Designing an antibody Fv against a Chloropicon LYR domain protein

The target is the Complex 1 LYR protein domain-containing protein from Chloropicon, or possibly one domain of it: MASSTQVGHLFRQYMRAAQKFPDVNVREFLKRRGREEFRKHANETDGTKLKKIITEGEKSIAMIERTSLVYGIYAPKHPSVLMK

The starting Fv has a heavy chain (HC) and a light chain (LC), each numbered sequentially: VH: QVQLVQSGGEVKKPGASVKVSCKASGYNSNTNLVSWVRQAPGQGLEWMGWIFDPLGITNYEQKFQGRVTMTTDTSTGTAYMELRSLTSDDTAVYYCARHDYYYEGGPAVNVMGVWGQGTTVTVSS VL: DIQLTQSPDSLAVSLGERATINCKSSQSLFDSQDQRNYLAWYQQKPGQPPKLLIYWASRRQSGVPDRFSGSGSGTDFTLTISSLQAEDVAVYYCQQYGSSPYTFGGGTKVDIK

The two are predicted to dock like this:
Amino acid sequence: MASSTQVGHLFRQYMRAAQKFPDVNVREFLKRRGREEFRKHANETDGTKLKKIITEGEKSIAMIERTSLVYGIYAPKHPSVLMK
Amino acid sequence: QVQLVQSGGEVKKPGASVKVSCKASGYNSNTNLVSWVRQAPGQGLEWMGWIFDPLGITNYEQKFQGRVTMTTDTSTGTAYMELRSLTSDDTAVYYCARHDYYYEGGPAVNVMGVWGQGTTVTVSS
Amino acid sequence: DIQLTQSPDSLAVSLGERATINCKSSQSLFDSQDQRNYLAWYQQKPGQPPKLLIYWASRRQSGVPDRFSGSGSGTDFTLTISSLQAEDVAVYYCQQYGSSPYTFGGGTKVDIK
């Protein structure tokens, strides 16, 4: 059964993922959105709703981590190199 | 390298909406963060918001929240900005700007490095 | 919101002389995680979009002549054009991009004396 403890763990995972995002603008936006979403769901008790929150949160974390990897590792170092 | 080409100028009446397009062309960039910035006649620059396509998120300046919608069409490489409930105060040149995004062994560079030519929107009775 | 105040509003500089433009931020633009000042400088000529000159307060964008330099940290920033050329006649804007909403200075018009 999904629980508030799982939501708390999810929130901490989410915040760790967001903090690693290389662009300051997106990073700070993701952190703000995460705090707002956690507060909004902090007192949720419906098991079906809790399961959906956990599932969507896990998807968000995965997407943030994948996007961060692409933009943090595989982005070109400098535009001038690409212009050659 | 990358060029941003915006839709043509428009004349609108108060209360109408406008939708401006911004199409990327040329060699592909590694950034998908697009800002919209406007400039009223004789005035400075005003940031309206950004859209970050890879995560499907938007971040609007509060004064435009509820009146603006920013979207993308990834199949065509086009960004859109729609501004609703126009007033004469919305008369301005509207720019799209793509944030340059690259990595130099530290925090990512993400600054508005590529700008469209601008779209003049005139709101008059 | 972070307010940026530019000074002067306009200046006239003889060809080949130094132009100095100041930008003051209402809050520090230094990000302790990234160890960067999130301030940029743009040049705008009549009828054209802004053109990026400087980011991270002091890093010159590719293709920008080395007569343009940025300096400063925290709340006080300067754009210097070491030897003004005719093509440098424009309005210059500072901009912060470390905190939403992004904000611009009011602009500084640079003319040839």
């Amino acid at each position: 059964m999904a629980s508030s403890t799982q939501v708390g763990h999810l929130f901490r995972q989410y915040m760790r993922a967001a903090q690693k995002f290389p662009d300051v603008n997106v990073r700070e936006f993701l952190k703000r959105r995460g705090r707002e979403e956690f507060r909004k769901h902090a007192n949720e008790t419906d098991g079906t709703k809790l399961k959906k929150i956990i599932t969507e949160g896990e998807k968000s974390i995965a997407m943030i981590e994948r996007t961060s990897l692409v933009y943090g590792i595989y982005a070109p170092k400098h535009p001038s190199v690409l212009m050659k | 390298q990358v060029q941003l080409v915006q839709s043509g100028g428009e004349v609108k009446k108060p209360g109408a909406s406008v939708k401006v397009s911004c199409k990327a062309s040329g060699y592909n960039s590694n950034t998908n963060l697009v800002s919209w910035v406007r400039q009223a006649p004789g005035q400075g620059l005003e940031w309206m918001g950004w859209i970050f396509d890879p995560l499907g998120i938007t971040n609007y300046e509060q004064k435009f929240q509820g009146r603006v919608t920013m979207t993308t069409d990834t199949s065509t490489g086009t960004a859109y900005m729609e501004l609703r409930s126009l007033t004469s105060d919305d008369t301005a040149v509207y720019y799209c700007a793509r944030h340059d995004y690259y990595y130099e062994g530290g925090p990512a560079v993400n600054v508005m490095g590529v700008w469209g030519q601008g779209t003049t929107v005139t709101v008059s009775s | 919101d972070i307010q940026l105040t530019q000074s002067p509003d306009s200046l006239a500089v003889s060809l080949g002389e130094r132009a100095t433009i100041n930008c003051k931020s209402s809050q520090s633009l230094f990000d302790s995680q990234d160890q960067r000042n999130y301030l940029a400088w743009y040049q705008q000529k009549p009828g054209q979009p802004p053109k990026l000159l400087i980011y991270w307060a002091s890093r010159r964008q590719s293709g920008v002549p080395d007569r343009f330099s940025g300096s400063g940290s925290g709340t006080d920033f300067t754009l210097t054009i070491s030897s003004l050329q005719a093509e440098d006649v424009a309005v210059y804007y500072c901009q912060q991009y470390g905190s939403s909403p992004y904000t611009f200075g009011g602009g500084t018009k640079v003319d040839i004396k």

All structures and binding outcomes here come from prediction, not from measurement.

Is the combination of HC Asn32→Gly, Phe52→Tyr and Tyr101→Ile predicted to enhance affinity, reduce it, or leave it unchanged? It is predicted to reduce it. HC Phe52 lies against target Phe21, Val26, Thr67 and Tyr71, a largely nonpolar patch that may not welcome a hydroxyl. HC Tyr101 covers target Pro22, Asp23, Tyr71 and Ala75, while HC Asn32 only grazes that Tyr71. The variant cannot be placed reliably, so the cause is uncertain, and the starting design remains the current lead.

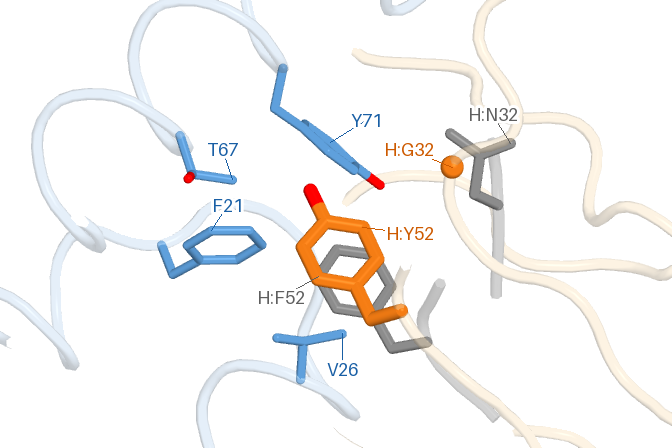
HC Phe52→Tyr and Asn32→Gly are shown with old side chains in gray, new ones in orange, and target Phe21, Val26, Thr67 and Tyr71 in blue. Dashes in these pictures mark polar contacts in a single prediction; a bond that most other predictions lack is treated as absent in the text.

Is HC Thr31→Leu with LC Ser99→Thr predicted to improve on the current lead? No, it is a setback, and both are dropped. HC Thr31 just brushes target Tyr71, and LC Ser99 has no stable contact. The variant has no dependable binding geometry, and these sparse contacts do not explain why.

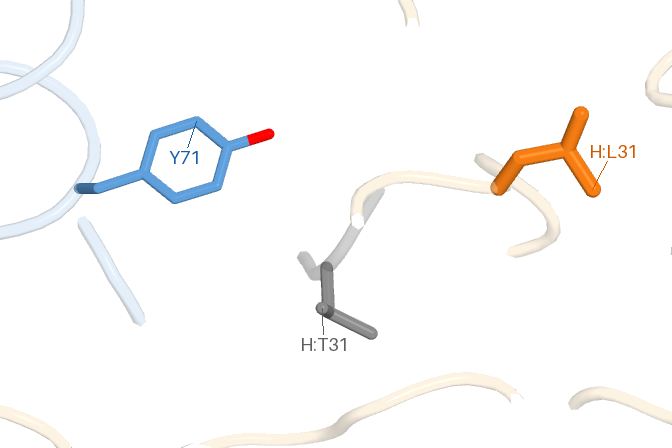
HC Thr31→Leu is overlaid on the earlier pose beside target Tyr71.

Should we expect HC Tyr101→Ser with LC Tyr102→Pro to boost binding? No, expect a decline. Two interface rings go at once: HC Tyr101 around target Pro22 and Tyr71, and LC Tyr102, which rests on target Asn25 and hydrogen-bonds to it. Proline cannot supply that bond. No convincing complex forms in the model, and the current lead stays.

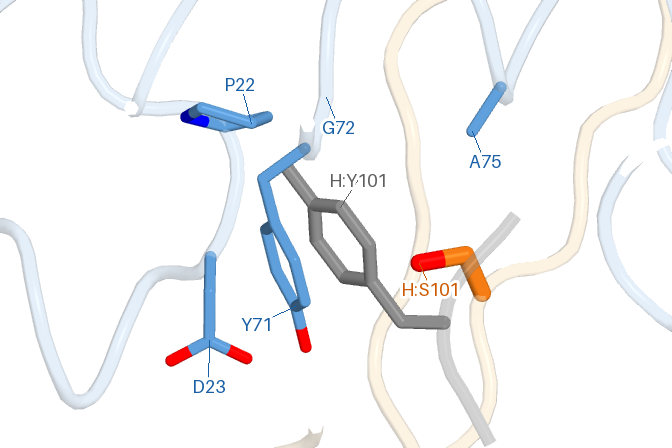
HC Tyr101→Ser is shown with target Pro22, Asp23, Tyr71 and Ala75.

How should we classify HC Tyr102→Phe with HC Glu104→Leu? As affinity-reducing in the prediction, so neither is kept. In CDR-H3, HC Tyr102 lies along target loop residues Lys77, His78 and Pro79, and HC Glu104 skims the first two. Losing a hydroxyl and a negative charge may suit this polar stretch poorly, though the variant's placement is too uncertain to tell.

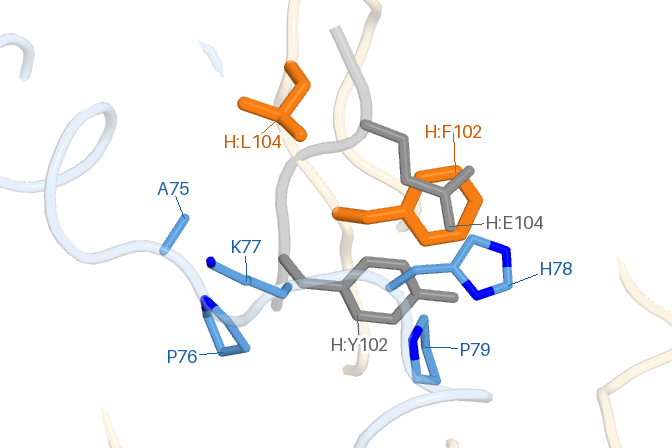
HC Tyr102→Phe and Glu104→Leu appear beside target Ala75 through Pro79.

Are HC Tyr101→Ser, HC Ala108→Val and LC Pro101→Phe predicted to improve on the current lead? Yes, and this variant takes its place. HC Ser101 trades the ring's broad packing for a hydrogen bond to target Tyr71. HC Val108 loses alanine's backbone hydrogen bond with target Pro22 but touches both Pro22 and Tyr71, perhaps filling space the ring vacates. LC Phe101 reaches target Arg32, where proline had no lasting contact.

Elsewhere, HC Tyr103 gains a backbone hydrogen bond with target His78, LC Asp31 a salt bridge with target Arg27, and LC Ser100 contact with target Glu28. The same HC Ser101 appears in the unsuccessful third step, so its companions evidently matter.

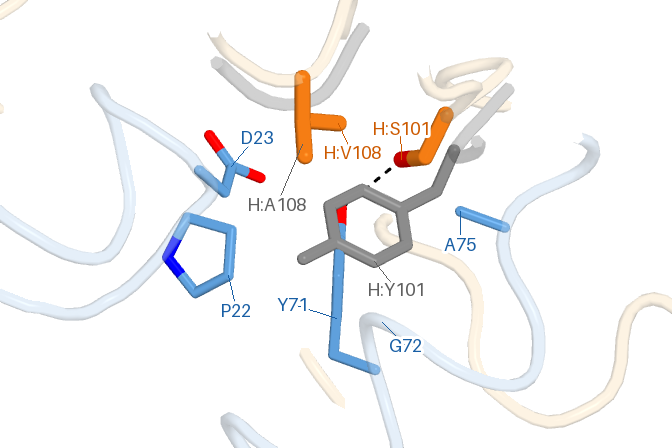
HC Tyr101→Ser and Ala108→Val are shown with target Pro22, Asp23, Tyr71 and Ala75.

Should we expect a boost from HC Ser101→Ala, Tyr102→Pro and Val108→Gly? No, expect a steep decline, and the current lead stays. This step removes the hydroxyl bonded to target Tyr71, the ring now on target Pro76, and the valine spanning target Pro22 and Tyr71. Proline and glycine could also reshape CDR-H3, but no reliable pose emerges to confirm it.

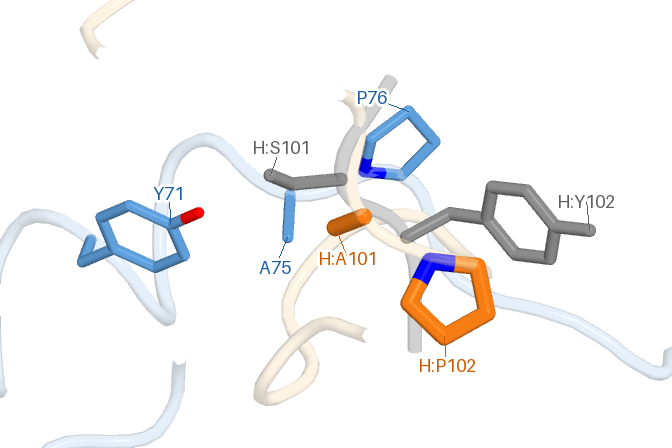
HC Ser101→Ala and Tyr102→Pro are overlaid on the earlier pose near target Tyr71, Ala75 and Pro76.

Do HC Leu33→Asn, LC Gly98→Tyr and LC Phe101→His enhance affinity, reduce it, or neither? They greatly reduce predicted affinity and are discarded. HC Leu33 lightly touches target Asp23 and Val26, LC Gly98 brushes target Val24 and Glu28, and LC Phe101 leans on target Arg32. Added polarity or crowding by the new tyrosine might be responsible, but the variant has no trustworthy pose.

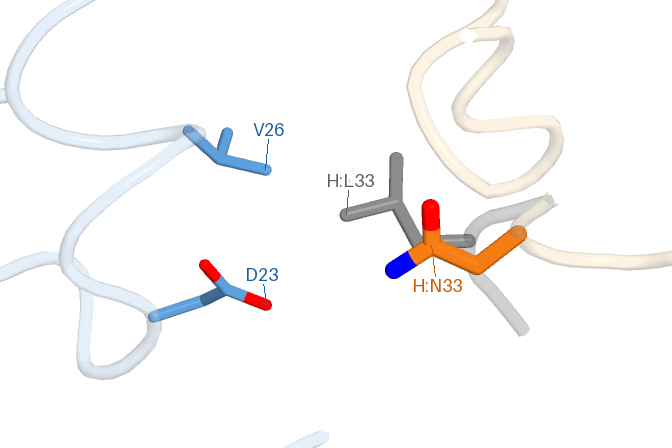
HC Leu33→Asn is shown near target Asp23 and Val26.

Would HC Tyr27→Val, HC Leu55→Glu and LC Asp31→Ala be a predicted improvement? No, they fall behind the current lead. HC Leu55 sits against target Phe21, Leu30, Met63 and Thr67. Glutamate keeps only Met63 and adds a salt bridge to target Arg66, while HC Ile57 also reaches target Met63. LC Ala31 loses the bridge to target Arg27, and HC position 27 has no steady contact either way. The new contacts may not repay the lost packing and charge pair.

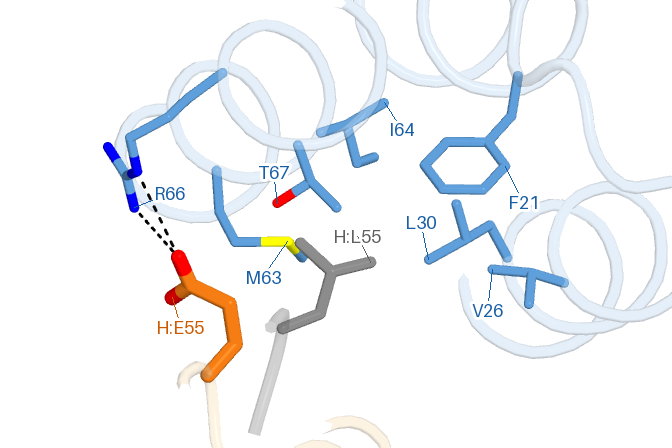
HC Leu55→Glu is shown among target Phe21, Leu30, Met63, Arg66 and Thr67.

Are HC Tyr27→Trp, HC Asn110→Gln and LC Asp31→Glu likely to boost binding? No, expect a large decline, so none is kept. HC Asn110 hydrogen-bonds to target Asp23, LC Asp31 pairs with target Arg27 close to Glu28, and HC Tyr27 makes no regular contact. Each mutation adds size while preserving general character, which may upset closely spaced polar contacts. The variant's own geometry is unresolved.

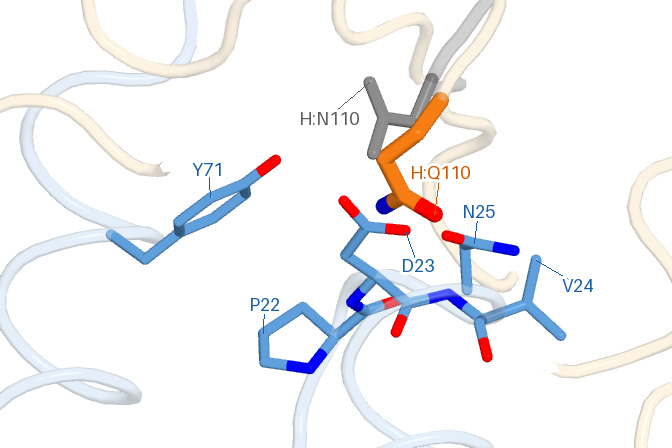
HC Asn110→Gln is overlaid on the earlier pose near target Pro22 through Asn25 and Tyr71.

How does HC Tyr103→Phe with HC Val108→Ala classify? As strongly affinity-reducing in the model, leaving the current lead in place. HC Tyr103 touches target Lys77 and bonds through its backbone to target Pro76 and His78, as phenylalanine could in principle. Alanine trims the side chain lying on target Pro22 and Tyr71. It served in the starting design but may be too small without the HC Tyr101 ring. With no settled pose, that remains a guess.

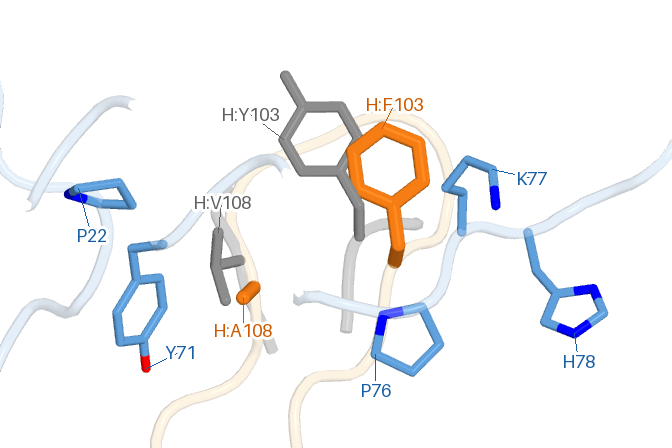
HC Tyr103→Phe and Val108→Ala are overlaid on the earlier pose with target Pro22, Tyr71 and Pro76 through His78.

Is LC Asp34→Pro with LC Ser99→Asp predicted to beat the current lead? No, it loses ground and is dropped. Proline gives up the salt bridge to target Arg27. LC Asp99 makes a backbone hydrogen bond to target Asn25, where serine only grazed target Glu28. The pose also shifts, and LC Gln33 loses both hydrogen bonds to target Gln19. These CDR-L1 losses seem to dominate, even though LC Asp31 no longer sits near the like charge of target Glu28.

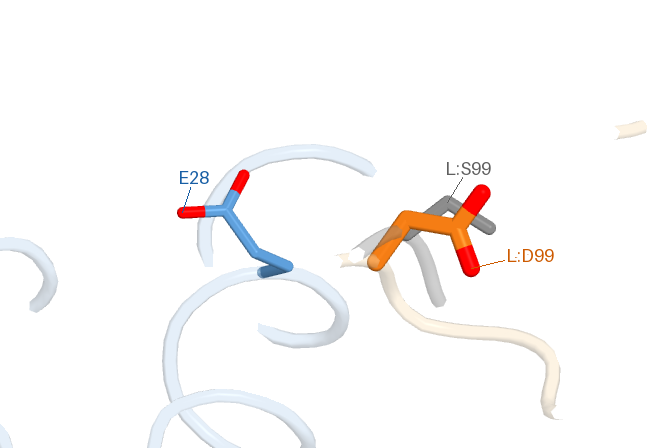
LC Ser99→Asp is shown beside target Glu28.

Should we expect LC Tyr97→Arg with LC Gly98→Val to boost binding? Yes, a boost is likely, and this becomes the current lead. LC Tyr97 hardly reached target Val24 and Asn25, whereas arginine forms a salt bridge with target Asp23. LC Val98, like glycine, only brushes target Val24 and Glu28. LC Ser100 gains a backbone bond to target Asn25, while HC Leu55 loses target Phe21 and HC Tyr103 its bond to target His78. The charge pair is a plausible cause, though it is not tested alone.

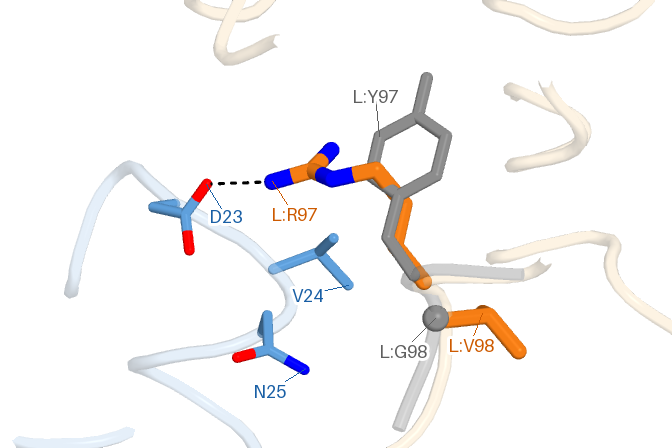
LC Tyr97→Arg and Gly98→Val appear with target Asp23, Val24 and Asn25.

Are HC Asn30→Pro, HC Tyr103→Pro and LC Tyr38→Val enhancing, reducing or neutral for affinity? Reducing, by prediction, so they are set aside. HC position 30 moves from target Pro76 to Tyr74. HC Pro103 touches target Pro76 but loses the backbone hydrogen bond, possibly because proline has no amide hydrogen. LC Val38 still meets target Val24. HC Ser101 loses its bond to target Tyr71 and HC Val108 its contact with target Pro22. New packing of HC Thr31 on target Tyr71 and LC Gln33 on target Arg27 apparently cannot compensate.

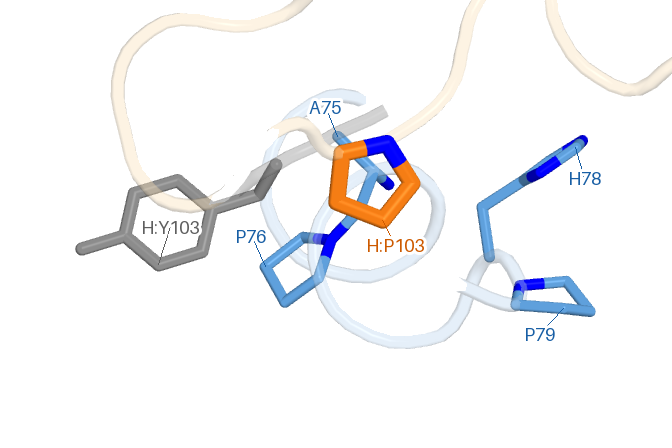
HC Tyr103→Pro is shown with target Ala75, Pro76, His78 and Pro79.

Are HC Val111→Ala, LC Asp31→Asn and LC Ser100→Asp predicted to improve on the current lead? Yes, and all three carry forward. LC Asp100 turns serine's hydrogen bond with target Arg32 into a salt bridge and stays against target Glu28 and Phe29, though its backbone bond to target Asn25 goes. Neutral LC Asn31 gives up the bridge to target Arg27 but also a likely repulsion from target Glu28, so better charge placement may explain the gain. HC position 111 remains without steady contact.

Meanwhile, LC Arg97 swaps its bridge to target Asp23 for two hydrogen bonds to target Asn25, HC Trp50 loses its bond to that asparagine, and LC Gln33 settles against target Arg27.

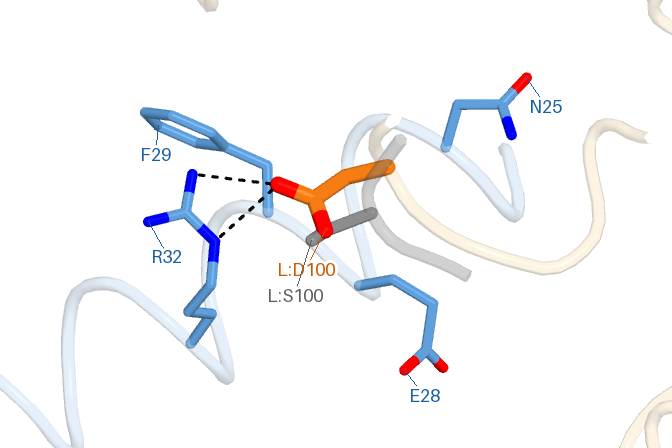
LC Ser100→Asp is shown with target Asn25, Glu28, Phe29 and Arg32.

Should we expect tighter binding from HC Thr58→Ala, LC Ser99→Thr and LC Tyr102→Leu? Yes, a boost is likely, and this becomes the current lead. HC Ala58 still grazes target Phe29, and now Arg33, while LC Thr99 keeps the backbone bond that serine was making to target Asn25. LC Leu102 gives up tyrosine's hydrogen bond and most of its contact with that asparagine. HC Trp50 now lies against target Asn25, and LC Arg97 regains its bridge to target Asp23, so the benefit may come from neighbors settling differently.

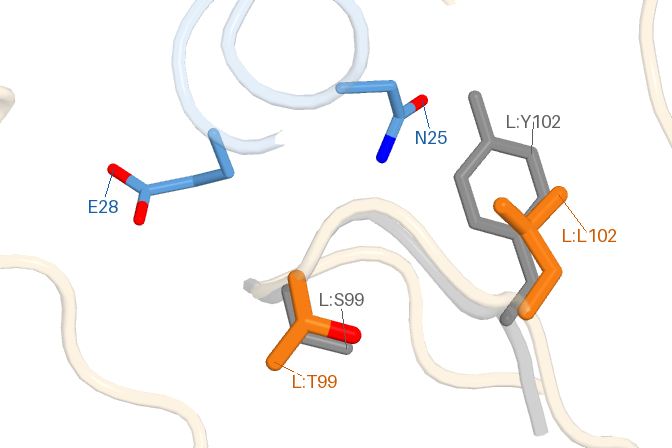
LC Ser99→Thr and Tyr102→Leu appear near target Asn25 and Glu28.

How should we classify HC Tyr103→Asp, LC Asp34→Tyr and LC Tyr38→Ser? As sharply reducing predicted affinity, so none is kept. HC Asp103 loses the backbone bond to target Pro76, and LC Ser38 no longer reaches target Val24. LC Tyr34 touches that valine but forfeits the salt bridge to target Arg27. LC Gln33 trades packing on that arginine for a hydrogen bond and releases the target Gln19 backbone, while HC Trp50 loses its packing on target Asn25. Losses on both chains probably add up.

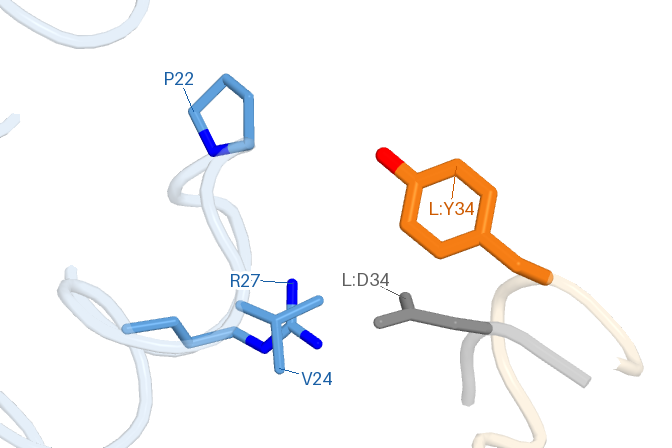
LC Asp34→Tyr is shown with target Pro22, Val24 and Arg27.

The best design comes from the fifteenth step. It carries HC Thr58→Ala, Tyr101→Ser, Ala108→Val and Val111→Ala, with LC Asp31→Asn, Tyr97→Arg, Gly98→Val, Ser99→Thr, Ser100→Asp, Pro101→Phe and Tyr102→Leu. It is predicted to be far better than the start, with a confidently modelled interface.

Its sequence is: VH: QVQLVQSGGEVKKPGASVKVSCKASGYNSNTNLVSWVRQAPGQGLEWMGWIFDPLGIANYEQKFQGRVTMTTDTSTGTAYMELRSLTSDDTAVYYCARHDSYYEGGPVVNAMGVWGQGTTVTVSS VL: DIQLTQSPDSLAVSLGERATINCKSSQSLFNSQDQRNYLAWYQQKPGQPPKLLIYWASRRQSGVPDRFSGSGSGTDFTLTISSLQAEDVAVYYCQQRVTDFLTFGGGTKVDIK

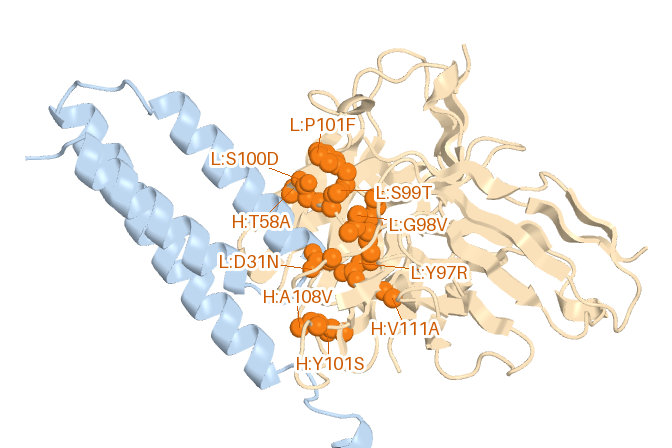
The whole final complex shows the target in pale blue, the binder in pale orange, and side chains that differ from the start as orange spheres.

Against this target, the predictions favor aromatic and aliphatic side chains in CDR-H2. HC Trp50, Phe52, Leu55 and Ile57 together cover target Phe21, Val26, Phe29, Leu30, Met63, Thr67 and Tyr71. In CDR-H3 they favor a small HC Ser101 combined with a branched HC Val108 on target Pro22 and Tyr71, the short amide of HC Asn110 at target Asp23 and Tyr71, and an HC Tyr103 whose backbone pairs with target Pro76.

On the light chain they favor matched charges: LC Asp34 for target Arg27, LC Arg97 for target Asp23, and LC Asp100 for target Arg32, which LC Phe101 and HC Asn59 also engage. Support comes from LC Tyr38 on target Val24, and from hydrogen bonds linking LC Gln33 to target Gln19 and LC Arg97 and Thr99 to target Asn25.

The predictions disfavor variants that put a charge at HC 55, place proline at HC 102 or 103, shrink HC Val108, lengthen HC Asn110, remove the LC Asp34 charge or trim the LC Tyr38 ring. Every step changes several residues, so these preferences are inferences from combinations.